Mutating an antibody Fv against ThiS

A glutamate on a loop of the bacterial thiamine biosynthesis protein ThiS stood out in this site, an acidic side chain among prolines and threonines. The models placed it against the antibody's CDR-H3. Structures and outcomes alike were computed, so read every effect on binding as a prediction.

The target sequence: MPTLRINGETRDAPTPLAIDALLVHLGRDPSLPGVAVAVGDRVVPRSLWPTTEVADGDHVEIITASQGG

The starting Fv, numbered sequentially along each chain: VH: EVQLVESGGALVQPGRSLRLSCAASGFFSSFINMHWVRQAPGKGLEWVSGIRSAGDRTGYADSVKGRFTISRDNAKNSLYLQVNSLRAEDTALYYCVKPPSIVISSSGDLREIYYWGQGTLVTVSS VL: DIVMTQFPLSLPVTPGEPASISCRSSQSLLDSDGYSFLDWYLQKPGQSPQLLIYLASNRASGVPDRFSGSGSGTDFTLKISRVEAEDVGVYYCMQSREPTTFGQGTRLEIK

The predicted pose of the binder on its target:
């Protein structure tokens, strides 16, 4: 099974897949606000999630906005 | 290397049905977006249908809604188009397409990935 | 469906001269992050289409620098700074929102 590093942890993931599909795979709703995604060192804007794919072994950071600053 | 190979095109009478297939080789998953695009002889490109995100979102051109059904079999790395109630205007070369997507390399470089098959010919004639 | 309209439909060009192809969408292709979901393809005779430009202005890998894309929202342009014989074929714009739609095509020919 292909894997990703997500927030520093190795996870099984059916790569390649788009970032919005990855979020769904992880049990998240990609339409909800307050989430930022980076692949490697590059932040991927939300509008590009459906067309930006992650591959086996990619490093993904998923950042959830906390309350207040 | 990724390859898309279409099959199932034939010469058929109006009102008949066909099932078009696309076999994908290389690394594909159930979450890759895939399209069918057709081109009538001597004419332009026409998007026909798309499927994305584990098959839970599908789309169709108005000209084929209600007659065509896109599906995929992830275990076989295959994409299908069931084409029913065929009409003369459906005569075309049908391409299996992976639409452009962005991949980010380990060095942070962006590149695009897309693939087109060579097509399978459907001819609808009396 | 979003209608894509190309101009001109036929474009005879002398080698070495510039060429410009316009594409207009019936609805804005602009997203909330400022990207326009518009791609350009070239279909050379007897071949499957090849991608030239994605997201309105990004040149695909291996595409020569003489090709450039510009525009935003509803009006887009593909420019070829100096046409070469290998550039012959039909150019399509395509909006990549769903449902996806193509322009009618612009046939580029060498005079």
């Amino acid at each position: 099974m292909p894997t990703l590093r997500i927030n520093g942890e190795t996870r099984d993931a059916p790569t390649p897949l788009a970032i919005d599909a990855l979020l769904v795979h992880l049990g998240r709703d990609p339409s909800l606000p307050g989430v930022a995604v980076a692949v490697g060192d590059r932040v991927v804007p939300r509008s590009l999630w459906p067309t930006t794919e992650v591959a086996d072994g990619d490093h993904v950071e998923i950042i959830t906005a906390s309350q207040g600053g | 290397e990724v390859q898309l190979v279409e099959s199932g095109g034939a010469l058929v009478q109006p009102g008949r049905s066909l099932r078009l297939s696309c076999a994908a080789s290389g690394f594909f998953s159930s979450f890759i977006n895939m399209h069918w695009v057709r081109q009538a002889p001597g004419k332009g490109l026409e998007w026909v249908s798309g499927i994305r995100s584990a098959g839970d979102r599908t789309g169709y051109a108005d000209s084929v809604k209600g007659r065509f059904t896109i599906s995929r079999d992830n275990a076989k790395n295959s994409l299908y188009l069931q084409v029913n109630s065929l009409r003369a205007e459906d005569t075309a070369l049908y391409y299996c397409v992976k639409p452009p997507s962005i991949v980010i390399s380990s060095s942070g470089d962006l590149r695009e990935i897309y693939y087109w098959g060579q097509g399978t010919l459907v001819t609808v004639s009396s | 469906d979003i209608v894509m309209t190309q101009f001109p439909l036929s474009l005879p060009v002398t080698p070495g001269e510039p060429a410009s192809i316009s594409c207009r969408s019936s609805q804005s292709l602009l997203d909330s992050d400022g990207y326009s979901f518009l791609d350009w393809y070239l279909q050379k005779p007897g071949q499957s289409p090849q991608l030239l430009i994605y997201l309105a202005s990004n040149r695909a890998s291996g595409v020569p620098d003489r090709f450039s894309g510009s525009g935003s929202g509803t009006d887009f342009t593909l420019k070829i700074s100096r046409v070469e014989a290998e550039d012959v074929g039909v150019y399509y714009c395509m909006q990549s929102r769903e449902p996806t739609t193509f322009g009618q095509g612009t046939r580029l020919e060498i005079k």

Each mutant was built on and compared with the template, the best design up to that point.

The first mutant paired heavy-chain R52→L with light-chain D33→Y. R52 had formed a salt bridge with target D20, while D33 had rested on target P45 and hydrogen-bonded to S47. In the run, the pair appeared to compromise predicted binding severely and was dropped. The Fv could not be placed reliably, so blame could not be divided, though both mutations removed charged contacts.

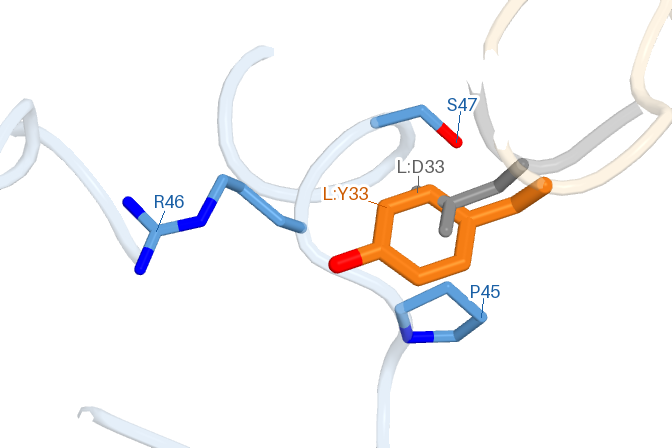
Light-chain D33→Y near target P45, R46 and S47, with the old side chain gray, the new one orange and target residues blue. In every panel, a dashed line is a polar contact in that particular model; the text counts only contacts that most of the models share.

Next came heavy-chain S29→R and I104→M. S29 had hydrogen-bonded to the backbone of target P14 and P16, and I104 had packed against target V39, R42 and T52. With these introduced, predicted affinity fell, and the template stayed. R29 found no stable partner, M104 kept only V39, and heavy-chain F31 slipped off target P14 and L17. Either loop may have fitted less well.

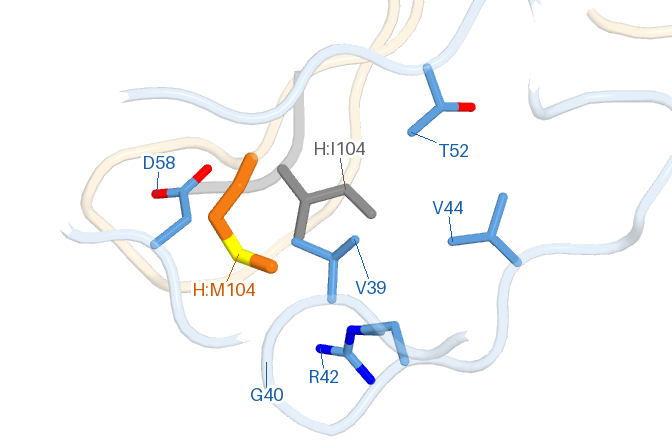
Heavy-chain I104→M near target V39, R42 and T52.

Heavy-chain A54→L and S101→A came with light-chain D33→E. A54 had made no lasting contact, S101 had hydrogen-bonded to target E53, the loop glutamate, and D33 had held target P45 and S47. In a word, the prediction was better, and this became the template. L54 reached D20 and V24 on a target helix, A101 still lay against E53, and E33 kept only P45. The added hydrophobic packing plausibly outweighed the lost hydrogen bonds, though no mutation was tested alone.

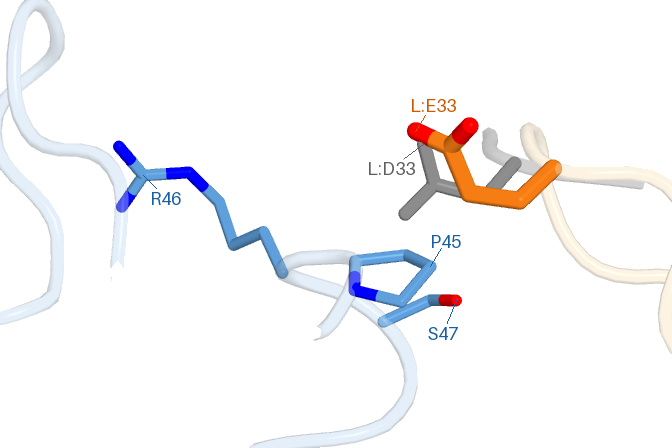
Light-chain D33→E near target P45, R46 and S47.

Heavy-chain F31→Y was combined with light-chain S36→N. F31 had lain against target P14, L17 and A21, with a backbone hydrogen bond to A18; S36 had no regular partner. This variant was predicted to associate more readily and was carried forward. Y31 kept the same contacts and N36 made none, but light-chain E33 now hydrogen-bonded to target S47, which may have helped indirectly.

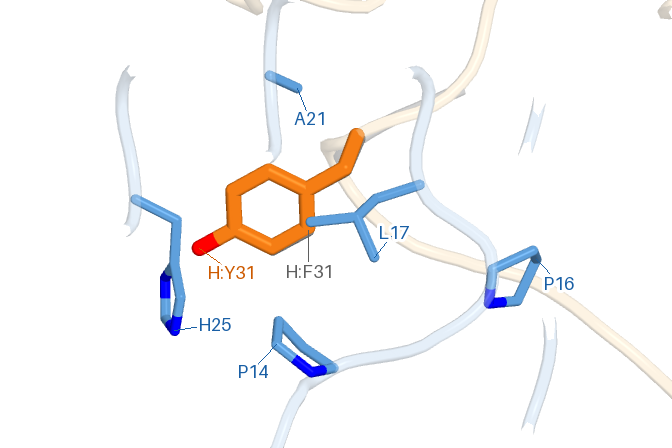
Heavy-chain F31→Y near target P14, L17 and A21.

Heavy-chain I104→Y and light-chain E33→M followed. I104 had sat on target V39 and R42, and E33 had touched P45 and bonded to the backbone and side chain of S47. Modelled binding was greatly diminished, and the mutant was discarded. Y104 spread onto target V44 and T52, but heavy-chain L110 left R42, and M33 kept only P45. The ring may have crowded its neighbor, and methionine could not replace the carboxylate's hydrogen bonds.

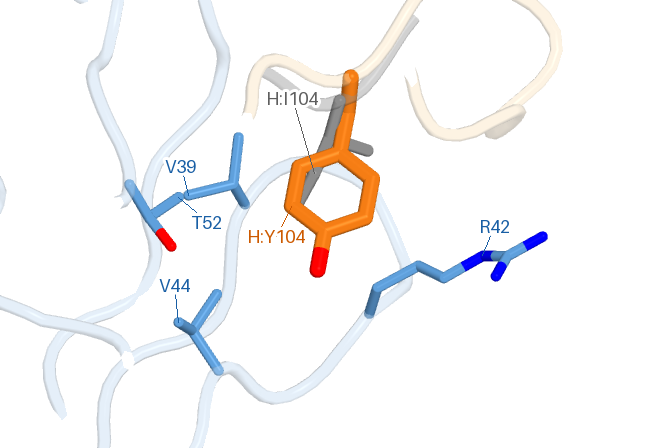
Heavy-chain I104→Y near target V39, R42, V44 and T52.

Heavy-chain K98→R and D109→T altered a lysine that had paired with target E53 and an aspartate with no stable contact. They appeared to weaken predicted binding and were not kept. R98 retained the salt bridge and T109 stayed clear of the target, so the contacts left the loss unexplained.

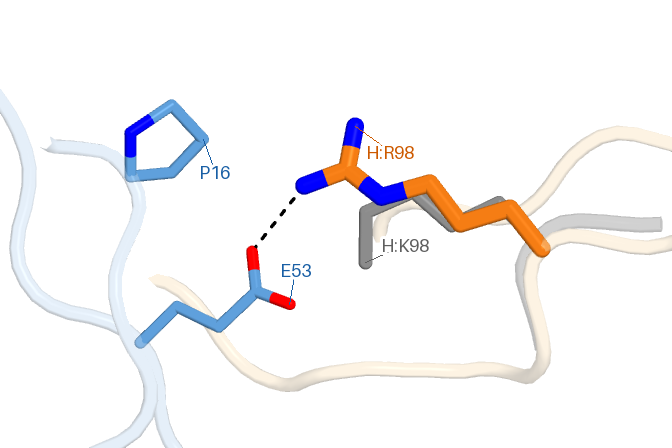
Heavy-chain K98→R near target P16 and E53.

Then came heavy-chain D56→N and V103→R. D56 had not engaged the target, and V103 had only grazed target E53. With both in place, computed affinity rose, giving a new template. R103 lay along E53 and formed a salt bridge with it, while heavy-chain L54 gained target P30. The ion pair was the likeliest cause, although N56, still without contacts, also removed a negative charge.

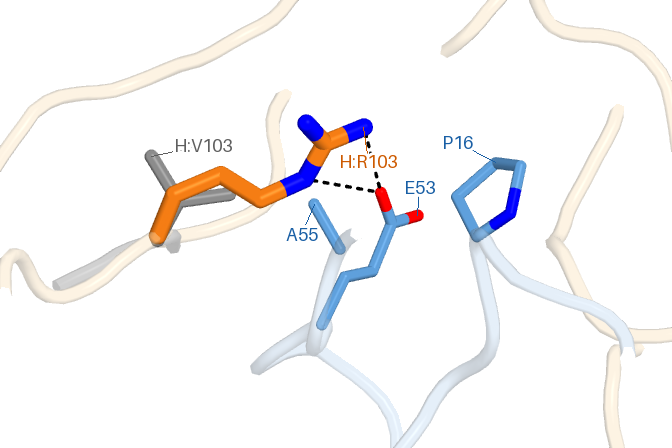
Heavy-chain V103→R near target P16, E53 and A55.

Heavy-chain S53→K and L54→R replaced a serine that had hydrogen-bonded to target D20 and a leucine that had covered D20, V24 and P30. I would sum up the prediction as worse, so the template stood. K53 made a salt bridge with D20 and bonded to the backbone of target P50, while R54 rested on A21 and V24. However, heavy-chain Y31 lost its bond to target A18, and I32 left P16 and E53. Perhaps the long, charged side chains disturbed CDR-H1 or suited the hydrophobic patch poorly.

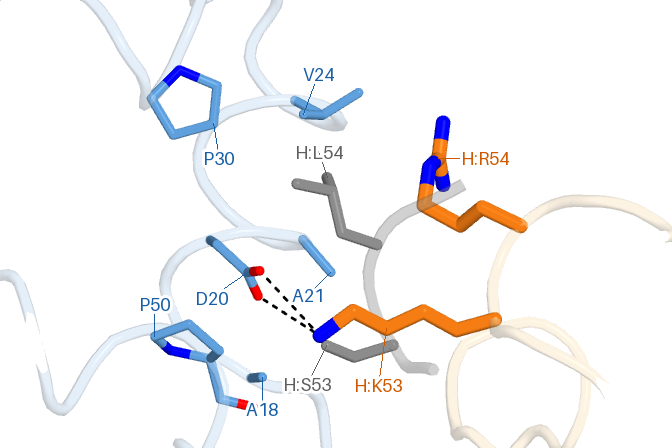
Heavy-chain S53→K and L54→R near target D20, A21, V24 and P50.

Heavy-chain S53→G was paired with S106→R. S53 had bonded to target D20, and S106 had brushed target G40 and D41. The variant was expected to associate about as readily as the template, which remained. G53 lost the contact and R106 merely skimmed G40, D41 and H59, suggesting that the serine's bond was dispensable.

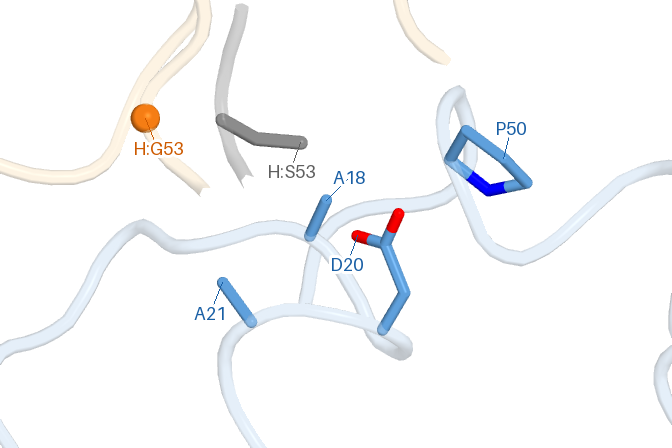
Heavy-chain S53→G near target A18, D20, A21 and P50.

Heavy-chain R103→K and I104→F changed the arginine paired with target E53 and the isoleucine on target V39 and R42. Predicted binding was diminished, and neither was retained. K103 lost the salt bridge, so positive charge alone seemed insufficient. F104 added target V44 and T52, but heavy-chain L110 again left R42. Either change could have been responsible.

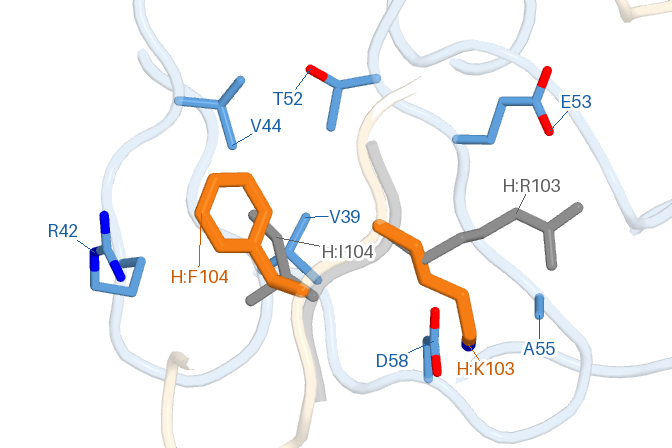
Heavy-chain R103→K and I104→F near target V39, R42, V44, T52 and E53.

Heavy-chain S53→G returned with R57→K and R111→K. Only the serine had held the target consistently, at D20. The set appeared neutral for predicted binding and was not adopted. None of the new residues made a lasting contact, again suggesting that the bond to D20 mattered little.

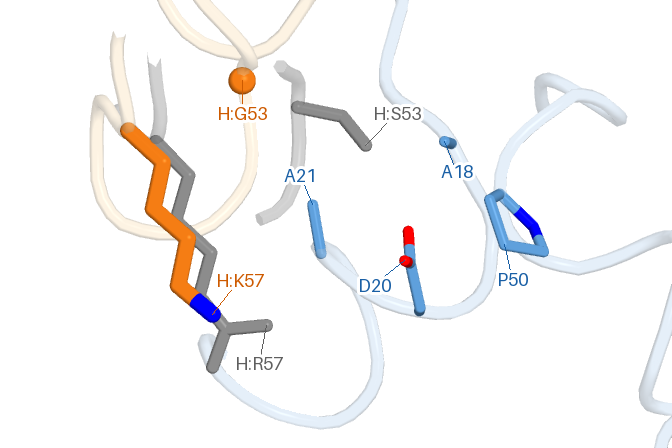
Heavy-chain S53→G and R57→K, shown with target A18, D20, A21 and P50.

Heavy-chain I32→L and N33→I came next. I32 had packed against target P16 and E53, and N33 had bonded to the backbone of target P50. With these introduced, modelled affinity held about steady, as did the template. L32 kept P16, and I33 scarcely reached P50. Heavy-chain S29 regained target P14 and P16, possibly offsetting the losses.

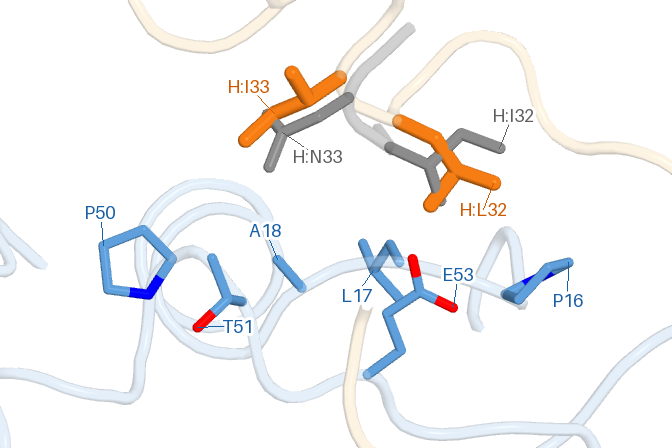
Heavy-chain I32→L and N33→I near target P16, P50 and E53.

Heavy-chain I104→W accompanied light-chain E33→N. I104 had rested on target V39 and R42, and E33 had touched P45 and bonded to the S47 backbone. The prediction, put briefly, was far worse, and the pair was dropped. W104 kept the same partners, but heavy-chain L110 lost R42, as with the other rings. N33 still touched P45 and bonded to S47, though no longer to its backbone. Crowding, loss of the acid, or both may have been at fault.

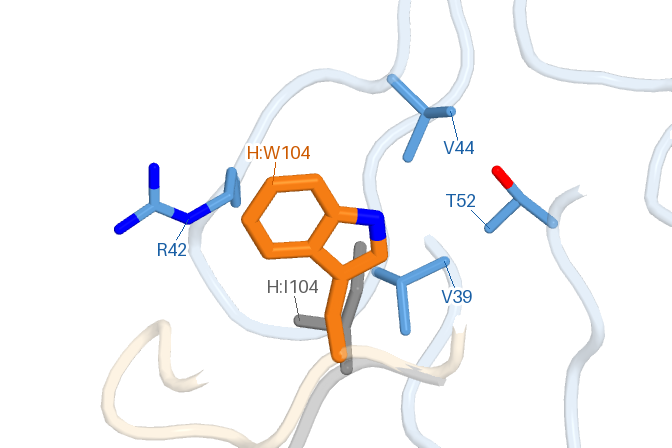
Heavy-chain I104→W near target V39, R42, V44 and T52.

Heavy-chain E112→T and light-chain E98→T replaced glutamates that had no stable target contact. This variant was predicted to associate more readily and became the template. Neither threonine engaged the target; light-chain L55 regained target L48, and light-chain E33 left P45. Those shifts hardly explained the gain, though shedding negative charge might suit a partly acidic site.

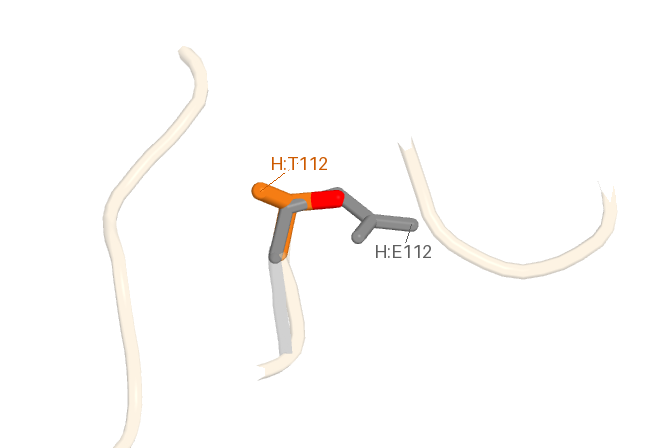
Heavy-chain E112→T, with no target residue close enough to be drawn.

Heavy-chain G108→A was joined by light-chain E33→T. The backbone of G108 had hydrogen-bonded to target R42, and E33 had held both the backbone and side chain of target S47. Computed binding was diminished, leaving the template unchanged. A108 kept its bond, whereas T33 bonded to S47 without the backbone contact or packing. Threonine may have been a poor substitute for the acid, or alanine may have strained the loop.

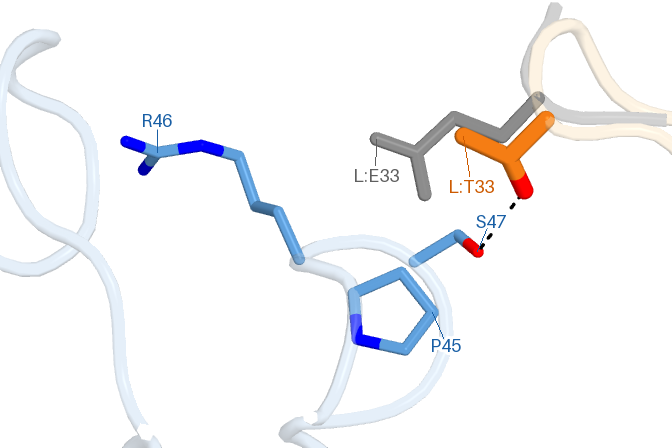
Light-chain E33→T near target P45, R46 and S47.

Heavy-chain L54→M and K98→M came with light-chain F37→V. L54 had covered target D20, V24 and P30, K98 had paired with E53, and F37 had lain against S47 and L48. Together they appeared to compromise predicted binding badly and were discarded. M54 stayed on the helix, trading P30 for A21, but M98 and V37 lost hold of the target. Losing the salt bridge and the aromatic packing probably did most of the harm.

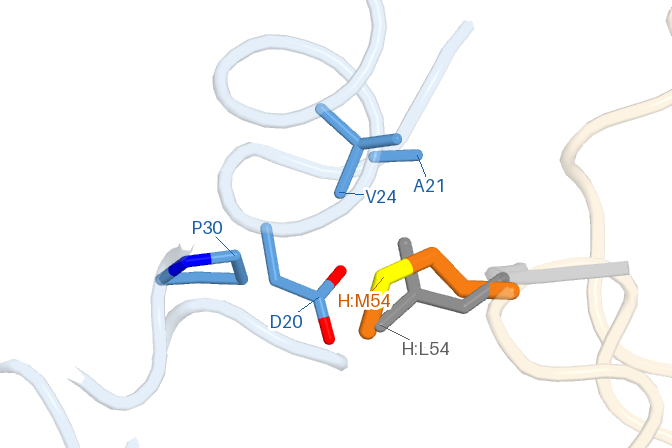
Heavy-chain L54→M near target D20, A21, V24 and P30.

Heavy-chain P100→Q and A101→P moved a proline along CDR-H3. P100 had no regular target contact, and A101 had touched target E53. With these introduced, predicted affinity fell steeply, and the template stayed. No trustworthy binding pose emerged. Since proline restricts the backbone, the shift may have distorted the stretch where heavy-chain I102 bonded, backbone to backbone, with target T51 and E53.

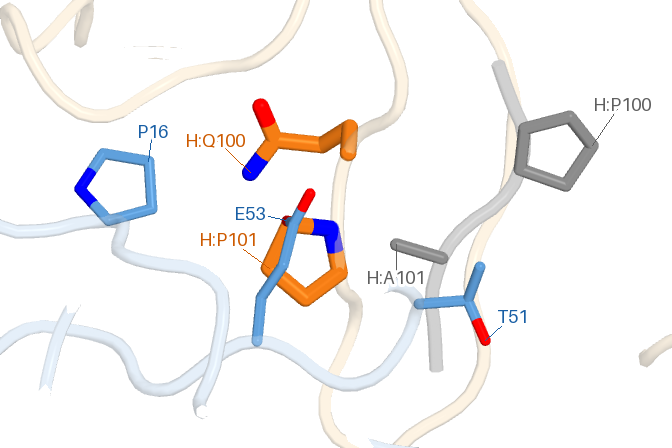
Heavy-chain P100→Q and A101→P, overlaid on the earlier design's pose, near target P16, T51 and E53.

The best design carried heavy-chain F31→Y, A54→L, D56→N, S101→A, V103→R and E112→T, with light-chain D33→E, S36→N and E98→T. It was predicted to bind far better than the starting Fv, with a confidently modelled interface.

Its sequence: VH: EVQLVESGGALVQPGRSLRLSCAASGFFSSYINMHWVRQAPGKGLEWVSGIRSLGNRTGYADSVKGRFTISRDNAKNSLYLQVNSLRAEDTALYYCVKPPAIRISSSGDLRTIYYWGQGTLVTVSS VL: DIVMTQFPLSLPVTPGEPASISCRSSQSLLDSEGYNFLDWYLQKPGQSPQLLIYLASNRASGVPDRFSGSGSGTDFTLKISRVEAEDVGVYYCMQSRTPTTFGQGTRLEIK

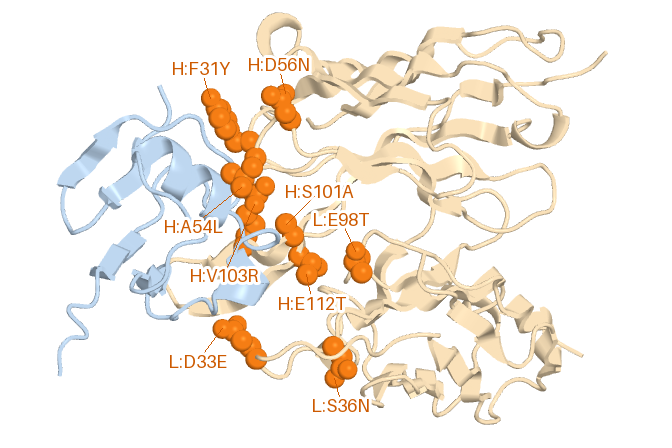
The final complex, with the target pale blue, the binder pale orange and side chains that differ from the start as orange spheres.

Against this target, the predictions favored surrounding target E53 with heavy-chain K98 and R103, beside the backbone pairing of heavy-chain I102. They also favored an aromatic at heavy-chain 31 over target P14, L17 and A21, leucine at heavy-chain 54 over V24 and P30, and isoleucine at heavy-chain 104 on V39 and R42, leaving room for heavy-chain G108 and L110. The target's P45, S47 and L48 were best served by an acid at light-chain 33, with light-chain Y35 and F37 alongside.

Heavy-chain 32, 33 and 53 tolerated some change. The predictions argued against rings at heavy-chain 104, long basic residues together at heavy-chain 53 and 54, replacing the K98 or R103 side chains, neutralizing light-chain 33, and shifting the CDR-H3 proline. Because mutations always came in groups, each of these preferences remains an inference.